The target is glutathione peroxidase from Eutheria.

Target sequence: MEPLTTYPLKCSGPKAKVSLVVNVASDCKLTDRNYLALQELHKEFGPFHFSVLAFPCNQFGDSEPRPSKEVESFARNNYGVTFPIFHKIKILGSEAEPAFRFLVDSSKKEPRWNFWKYLVNPEGQVVKFWRPEEPIEAIRPDIAALVRQMIIKKKEDL

Starting minibinder sequence: MTEEEAVEIVRRVKAALDDQVDRGEITEAEAVDDLLLTMAAGYEAVGSVDPSLIDAFDEELDEHKAELARRRRARQ

Folding the sequences together gives this model.
């Protein structure tokens, strides 16, 4: 499991990535559609320019009671997940994970349910978010645009 | 289907889900999940994902959670 204080949300120079940061849960009625959609986005745009970053959380409907290792196994075995899955965190309250709290504070948008998604540019800024029920087609164009901008910028810097 | 028709369907489903929770037939978490699935179907039926529809559905979800909380407090 990755240490909570070492998120790869920003990189300098040619290693910069676009990230889609998502709070996940295994026992939600939206789990199947969301894990499948996230894996599709990760395969389409990753791993060099883009990554999904998944953070299990039990604070929305008690939908993730499992230990962190079982959460990872579940996602990989049921959905073929190839993106990073971090240890289970809290997002709400005084024990909220600092790195996730930073994203919430900077965007002024707190997750309201499982599978809230934050698009983060290479500079670590939240540029857009989506609710769990929004279709992949609402998300894909924004990822594509940021990846294209990053590729163009790299060419201009050569 | 029009965006207005989709929002109306979501409103009717929301009211029914709130009542089902109040009667103990489903949990609050199940009700929220079911409303979100209804919204997902609404995007498909409308055939687009316009900001106006997203905003309308966001309002309905917030109202659903607020009403569930209000009813929970009234039962205590």

All structures and binding effects described here are computed predictions, and none has been measured.

The first trial makes the swap Tyr43Lys in the starting binder, and predicted binding is much weaker. Tyr43, on the binder's second helix, lies against target Glu133, Glu134 and Pro135. Lysine might seem to suit the glutamates, but the variant has no reliably modelled pose, which suggests that the broad ring matters more than a complementary charge. The starting binder remains the working design, on which subsequent swaps are made.

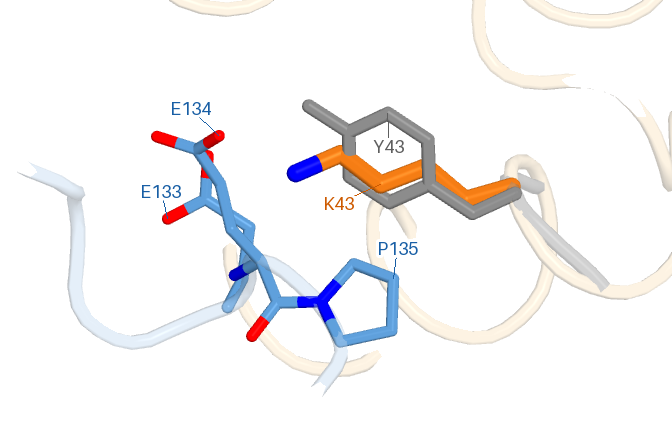
Tyr43Lys is laid onto the working design's pose, with the old side chain in gray, the new one in orange, and target Glu133, Glu134 and Pro135 in blue. Only one of the repeated predictions is pictured each time, with dashes for its possible hydrogen bonds; the text counts only contacts that most of the models share.

In trial 2, Leu61Val is predicted to impair binding severely. Leu61, on the binder's third helix, rests against target Arg131. The variant cannot be placed with confidence, perhaps because valine is too short to reach the arginine and is also less suited to a helix.

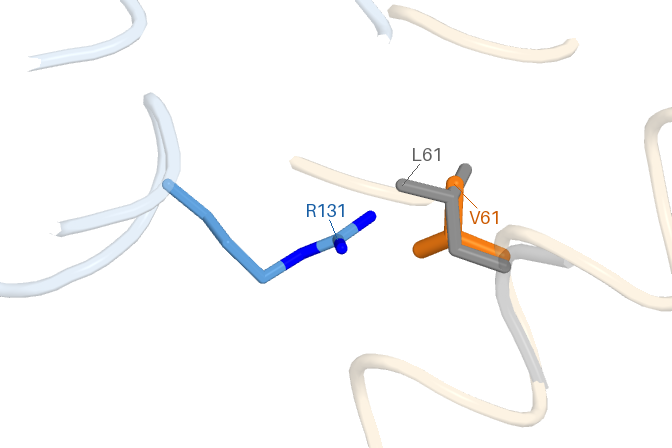
Leu61Val is overlaid on the working design's pose beside target Arg131.

With Asp33Gln in trial 3, predicted affinity decreases sharply. Asp33, on the binder's second helix, touches target Lys29 and hydrogen-bonds to its backbone and to target Trp113. Glutamine is longer and neutral, and gives no dependable pose. A carboxylate is plausibly the better acceptor for these donors.

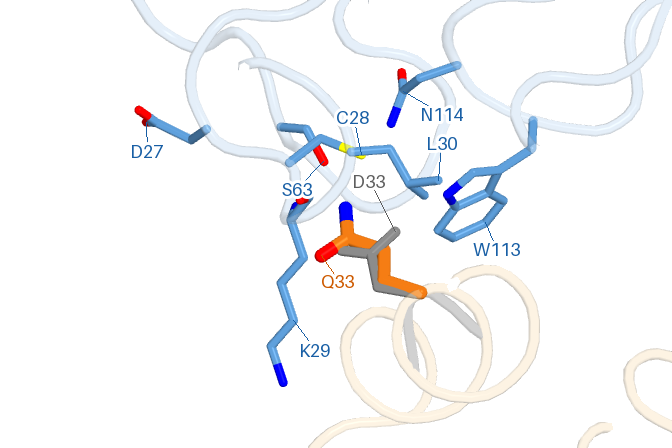
Asp33Gln is superimposed on the working design's pose among target residues including Cys28, Lys29, Leu30 and Trp113.

Trial 4 tests Met39Lys, which greatly reduces predicted binding. Binder Met39 contacts target Glu133 from the second helix. Although lysine could in principle pair with that glutamate, the modelled complex becomes uncertain. One possible cause is that the new positive charge would also lie near target Arg131.

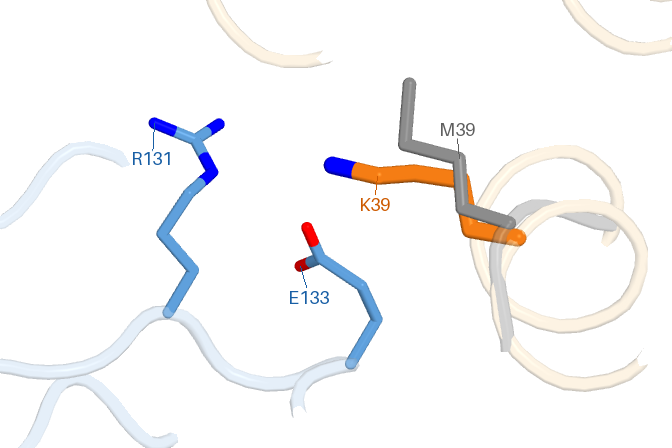
Met39Lys appears on the working design's pose with target Arg131 and Glu133.

Asp58Gln, in trial 5, is predicted to weaken binding substantially. Asp58 on the binder's third helix lies against target Arg131 and forms a salt bridge with it. A neutral amide cannot preserve that charge pairing, which may be why no reliable pose emerges.

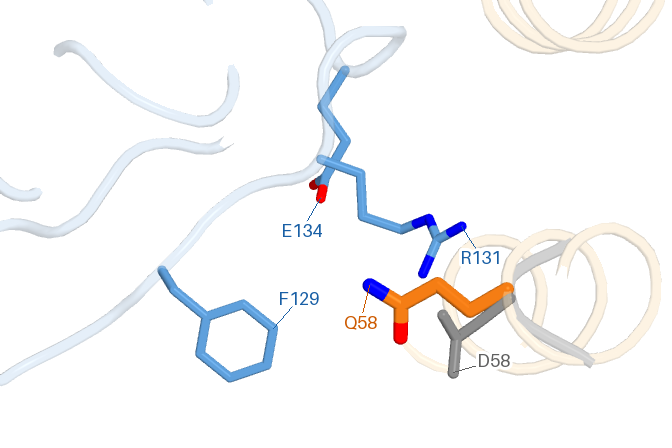
Asp58Gln is laid onto the working design's pose near target Phe129, Arg131 and Glu134.

Trial 6 introduces Asp62Asn, and predicted binding is far weaker. Binder Asp62, one helical turn beyond Asp58, forms a salt bridge with target Arg112. The variant's placement is uncertain, but asparagine is nearly the same size as aspartate, so the missing charge is the likely cause.

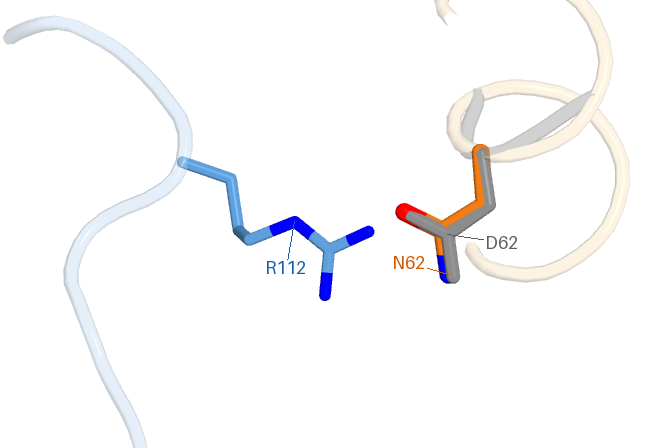
Asp62Asn is overlaid on the working design's pose next to target Arg112.

In trial 7, Asp58Pro brings a large decrease in predicted affinity. The swap removes the binder carboxylate that pairs with target Arg131, and the complex is no longer modelled with confidence. Proline also lacks a backbone amide hydrogen and may distort the third helix.

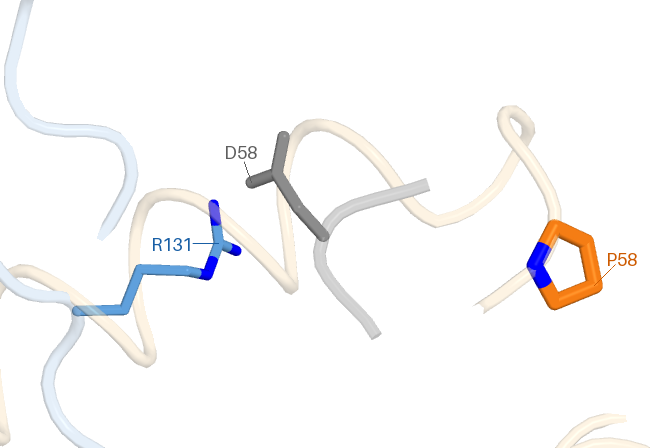
Asp58Pro is shown on the working design's pose with target Arg131.

Ala40Glu, the swap in trial 8, is predicted to impair binding greatly. Ala40 on the binder's second helix only grazes target Arg33 and Glu133. Glutamate might pair with the arginine, yet it yields no trustworthy pose. Crowding by the larger side chain or repulsion from Glu133 could account for this.

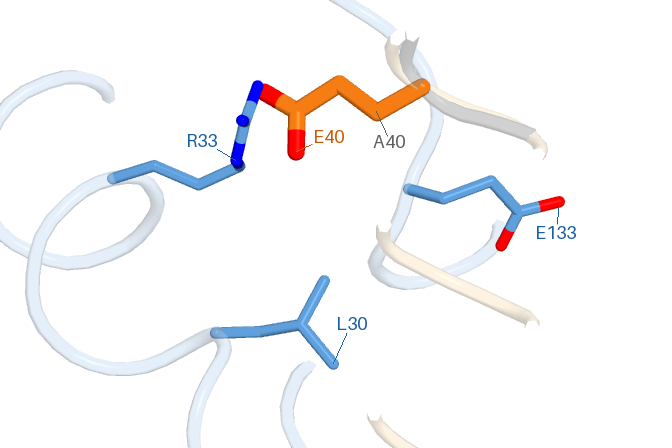
Ala40Glu is superimposed on the working design's pose near target Leu30, Arg33 and Glu133.

Trial 9 makes the swap Asp58His, and predicted binding is sharply reduced. Histidine offers target Arg131 a ring but no negative charge, and the variant has no well-defined placement. Since glutamine, proline and histidine all fare poorly at binder position 58, the lost salt bridge is the simplest shared explanation.

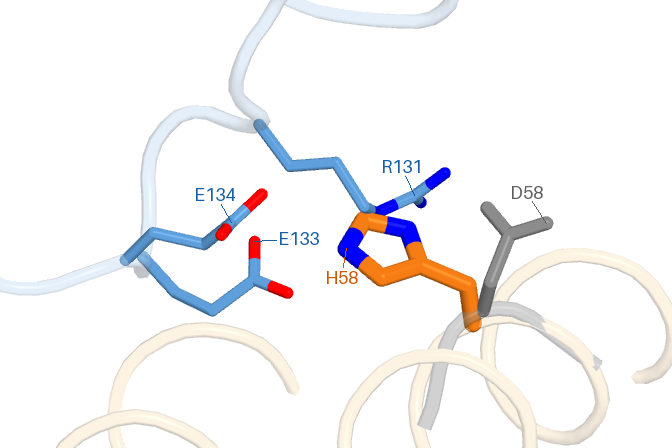
Asp58His appears on the working design's pose beside target Arg131, Glu133 and Glu134.

With Asp62Arg in trial 10, predicted binding is much weaker. The swap reverses the binder's charge opposite target Arg112, probably turning attraction into repulsion. No reliable pose is available to confirm this, but the result agrees with the apparent need for an acid at position 62.

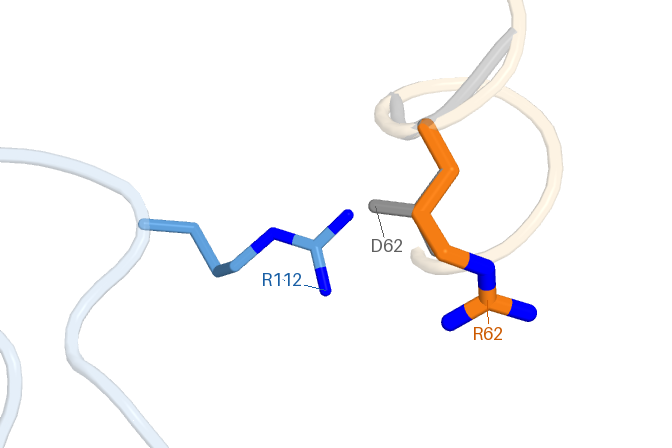
Asp62Arg is laid onto the working design's pose with target Arg112.

In trial 11, Leu37Phe is predicted to weaken binding severely. Leu37 on the binder's second helix nestles against target Lys29 and Leu30. Phenylalanine is also hydrophobic, yet leaves the binder's position uncertain, suggesting that a larger, rigid ring fits this spot poorly. The working design is still the starting sequence.

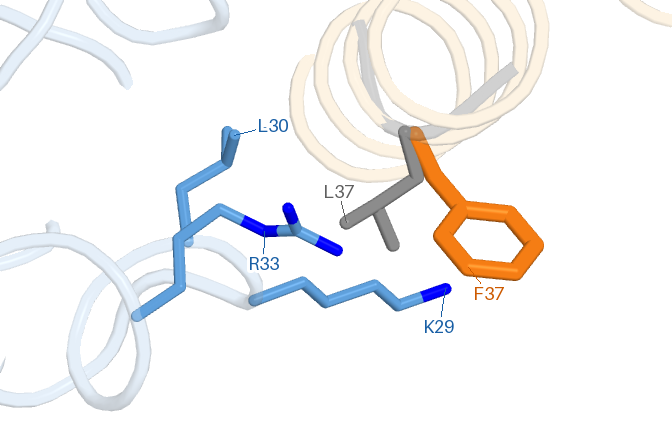
Leu37Phe is overlaid on the working design's pose near target Lys29, Leu30 and Arg33.

Trial 12 tests Val49Trp, and predicted binding is much stronger. Val49, in the loop between the binder's second and third helices, reaches only target Pro135. Tryptophan keeps that contact and extends to Glu137 and Ala138 in the adjoining target helix. The gain probably comes from the large indole covering surface that valine leaves exposed. Trp49 is carried into the working design.

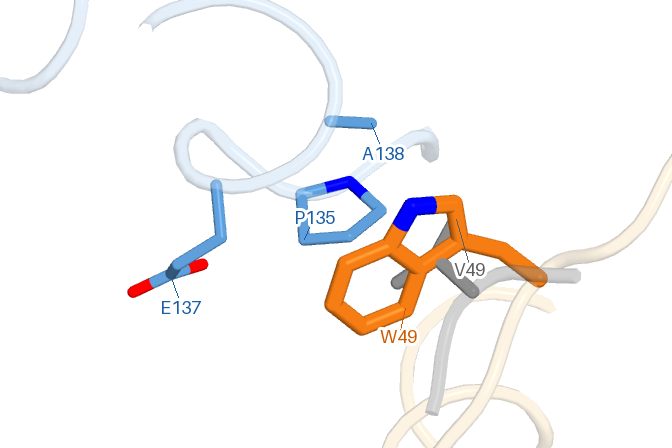
Val49Trp is shown with target Pro135, Glu137 and Ala138.

Leu36Glu follows in trial 13, and predicted affinity decreases steeply from that of the new working design. Leu36 on the binder's second helix sits among target Leu30, Trp113, Pro132 and Glu133. The variant cannot be positioned reliably. Placing a carboxylate in this largely nonpolar patch, next to another acid, is likely to be costly.

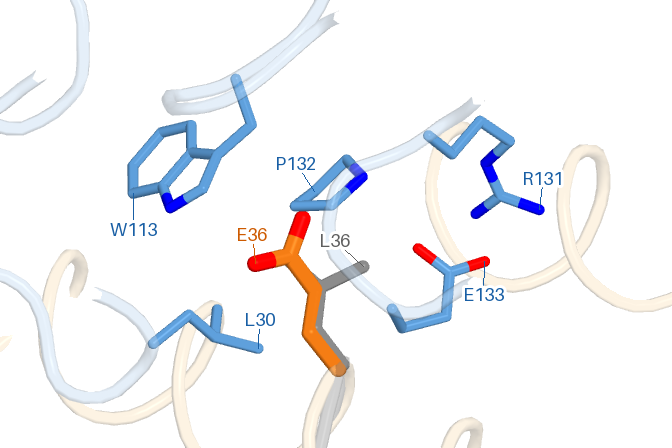
Leu36Glu is superimposed on the working design's pose among target Leu30, Trp113, Arg131, Pro132 and Glu133.

In trial 14, Asp33Glu is predicted to improve binding. In the working design, binder Asp33 touches target Cys28, Lys29 and Leu30, and hydrogen-bonds to the Lys29 backbone and to Trp113. Glutamate retains all of this and also lies against Trp113. Its extra methylene appears to add packing while preserving the charged acceptor, which the similarly sized glutamine lacks. The working design now carries Glu33 and Trp49.

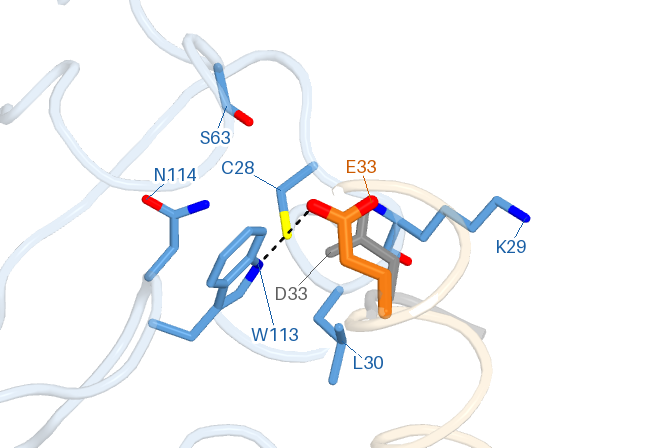
Asp33Glu is shown among target Cys28, Lys29, Leu30, Ser63, Trp113 and Asn114.

Trial 15 introduces Glu33Ile, and predicted binding is greatly reduced. An isoleucine side chain cannot accept the hydrogen bonds that binder Glu33 receives from the target's Lys29 backbone and Trp113. No dependable pose results, suggesting that nonpolar contact is a poor substitute.

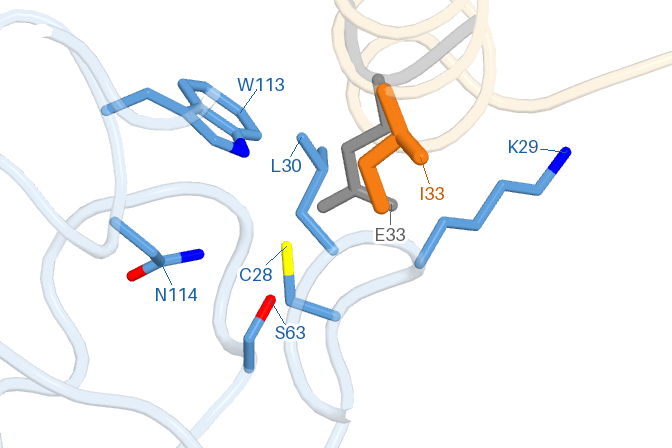
Glu33Ile is laid onto the working design's pose near target residues including Cys28, Lys29, Leu30 and Trp113.

With Met39His in trial 16, predicted binding is far weaker. Like methionine, the binder's histidine lies against target Glu133, and it adds hydrogen bonds to target Arg131 and Glu133. Elsewhere, however, binder Glu33 loses contact with target Leu30, and binder Leu36 with target Pro132 and Glu133. The new bonds seem to come at the expense of more valuable packing, and Met39 is retained.

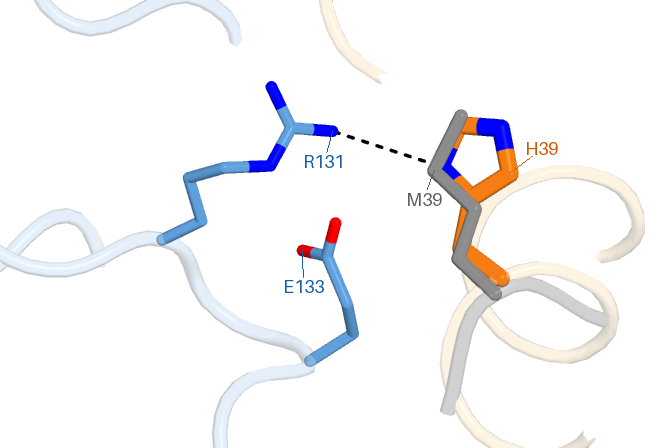
Met39His is shown beside target Arg131 and Glu133.

Glu33Met, in trial 17, is predicted to impair binding heavily. Methionine has roughly the reach of glutamate but is a poor hydrogen-bond partner for the target's Lys29 backbone and Trp113, and the modelled arrangement becomes unreliable. Together with glutamine and isoleucine, it points to a need for a carboxylate at binder position 33.

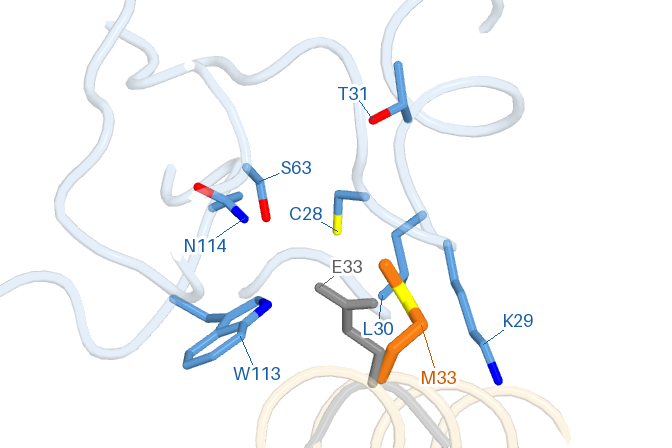
Glu33Met is overlaid on the working design's pose among target residues including Lys29, Leu30, Thr31 and Trp113.

Trial 18 applies Asp62Asn to the working design containing Glu33 and Trp49, and predicted affinity decreases greatly. Binder Asp62 rests against target Arg112 in a salt bridge, whereas asparagine makes only a hydrogen bond to it. Binder Asp58 gains a salt bridge to Arg112 but loses its bridge to target Lys109, and binder Glu30 loses contact with target Lys29. This rearrangement apparently cannot make up for the missing charge, so Asp62 stays.

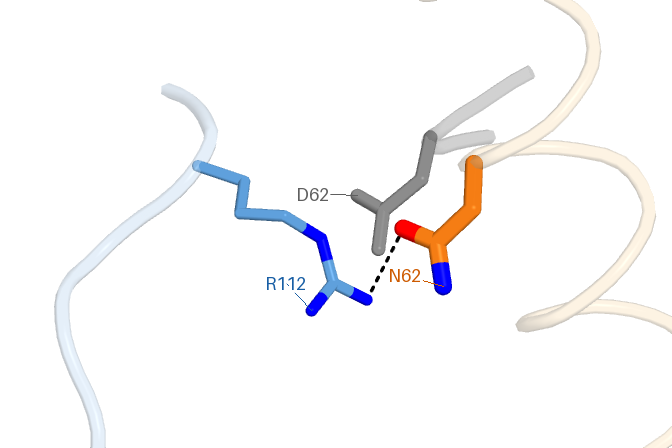
Asp62Asn is shown next to target Arg112.

The best design in the series combines Asp33Glu and Val49Trp. Its interface is modelled with confidence, and its predicted binding is much stronger than that of the starting binder.

Final sequence: MTEEEAVEIVRRVKAALDDQVDRGEITEAEAVEDLLLTMAAGYEAVGSWDPSLIDAFDEELDEHKAELARRRRARQ

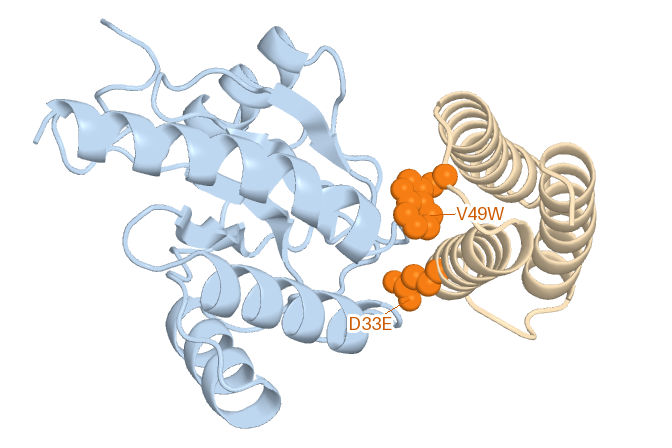
The whole final complex is shown with the target in pale blue, the binder in pale orange, and the side chains changed by Asp33Glu and Val49Trp as orange spheres.

Against this target, the predictions favor a binder that combines well-placed acids with close packing. Binder position 33 needs a carboxylate for the target's Lys29 backbone and Trp113, with glutamate preferred to aspartate. On the third helix, the favored residues are Asp58, which pairs with target Lys109 and Arg131, and Asp62, which pairs with target Arg112. Binder Asp34 also forms a salt bridge with target Lys29, although no trial tests its importance.

For packing, the predictions favor leucine at binder positions 36 and 37, around target Leu30, and at position 61, which meets target Trp116 in the final model. Binder Met39 and Tyr43 cover the target stretch from Glu133 to Pro135, and a large aromatic side chain, tryptophan, at position 49 extends that cover to Glu137 and Ala138.

The changes to avoid, on these predictions, are removing the negative charge at binder position 33, 58 or 62, introducing glutamate at 36 or 40, and replacing Leu37 with a bulkier ring or Leu61 with the shorter valine. Lysine at 39 or 43 and histidine at 39 are also disfavored despite the nearby target glutamates, so a possible salt bridge or an added hydrogen bond there does not appear to be worth the loss of existing packing.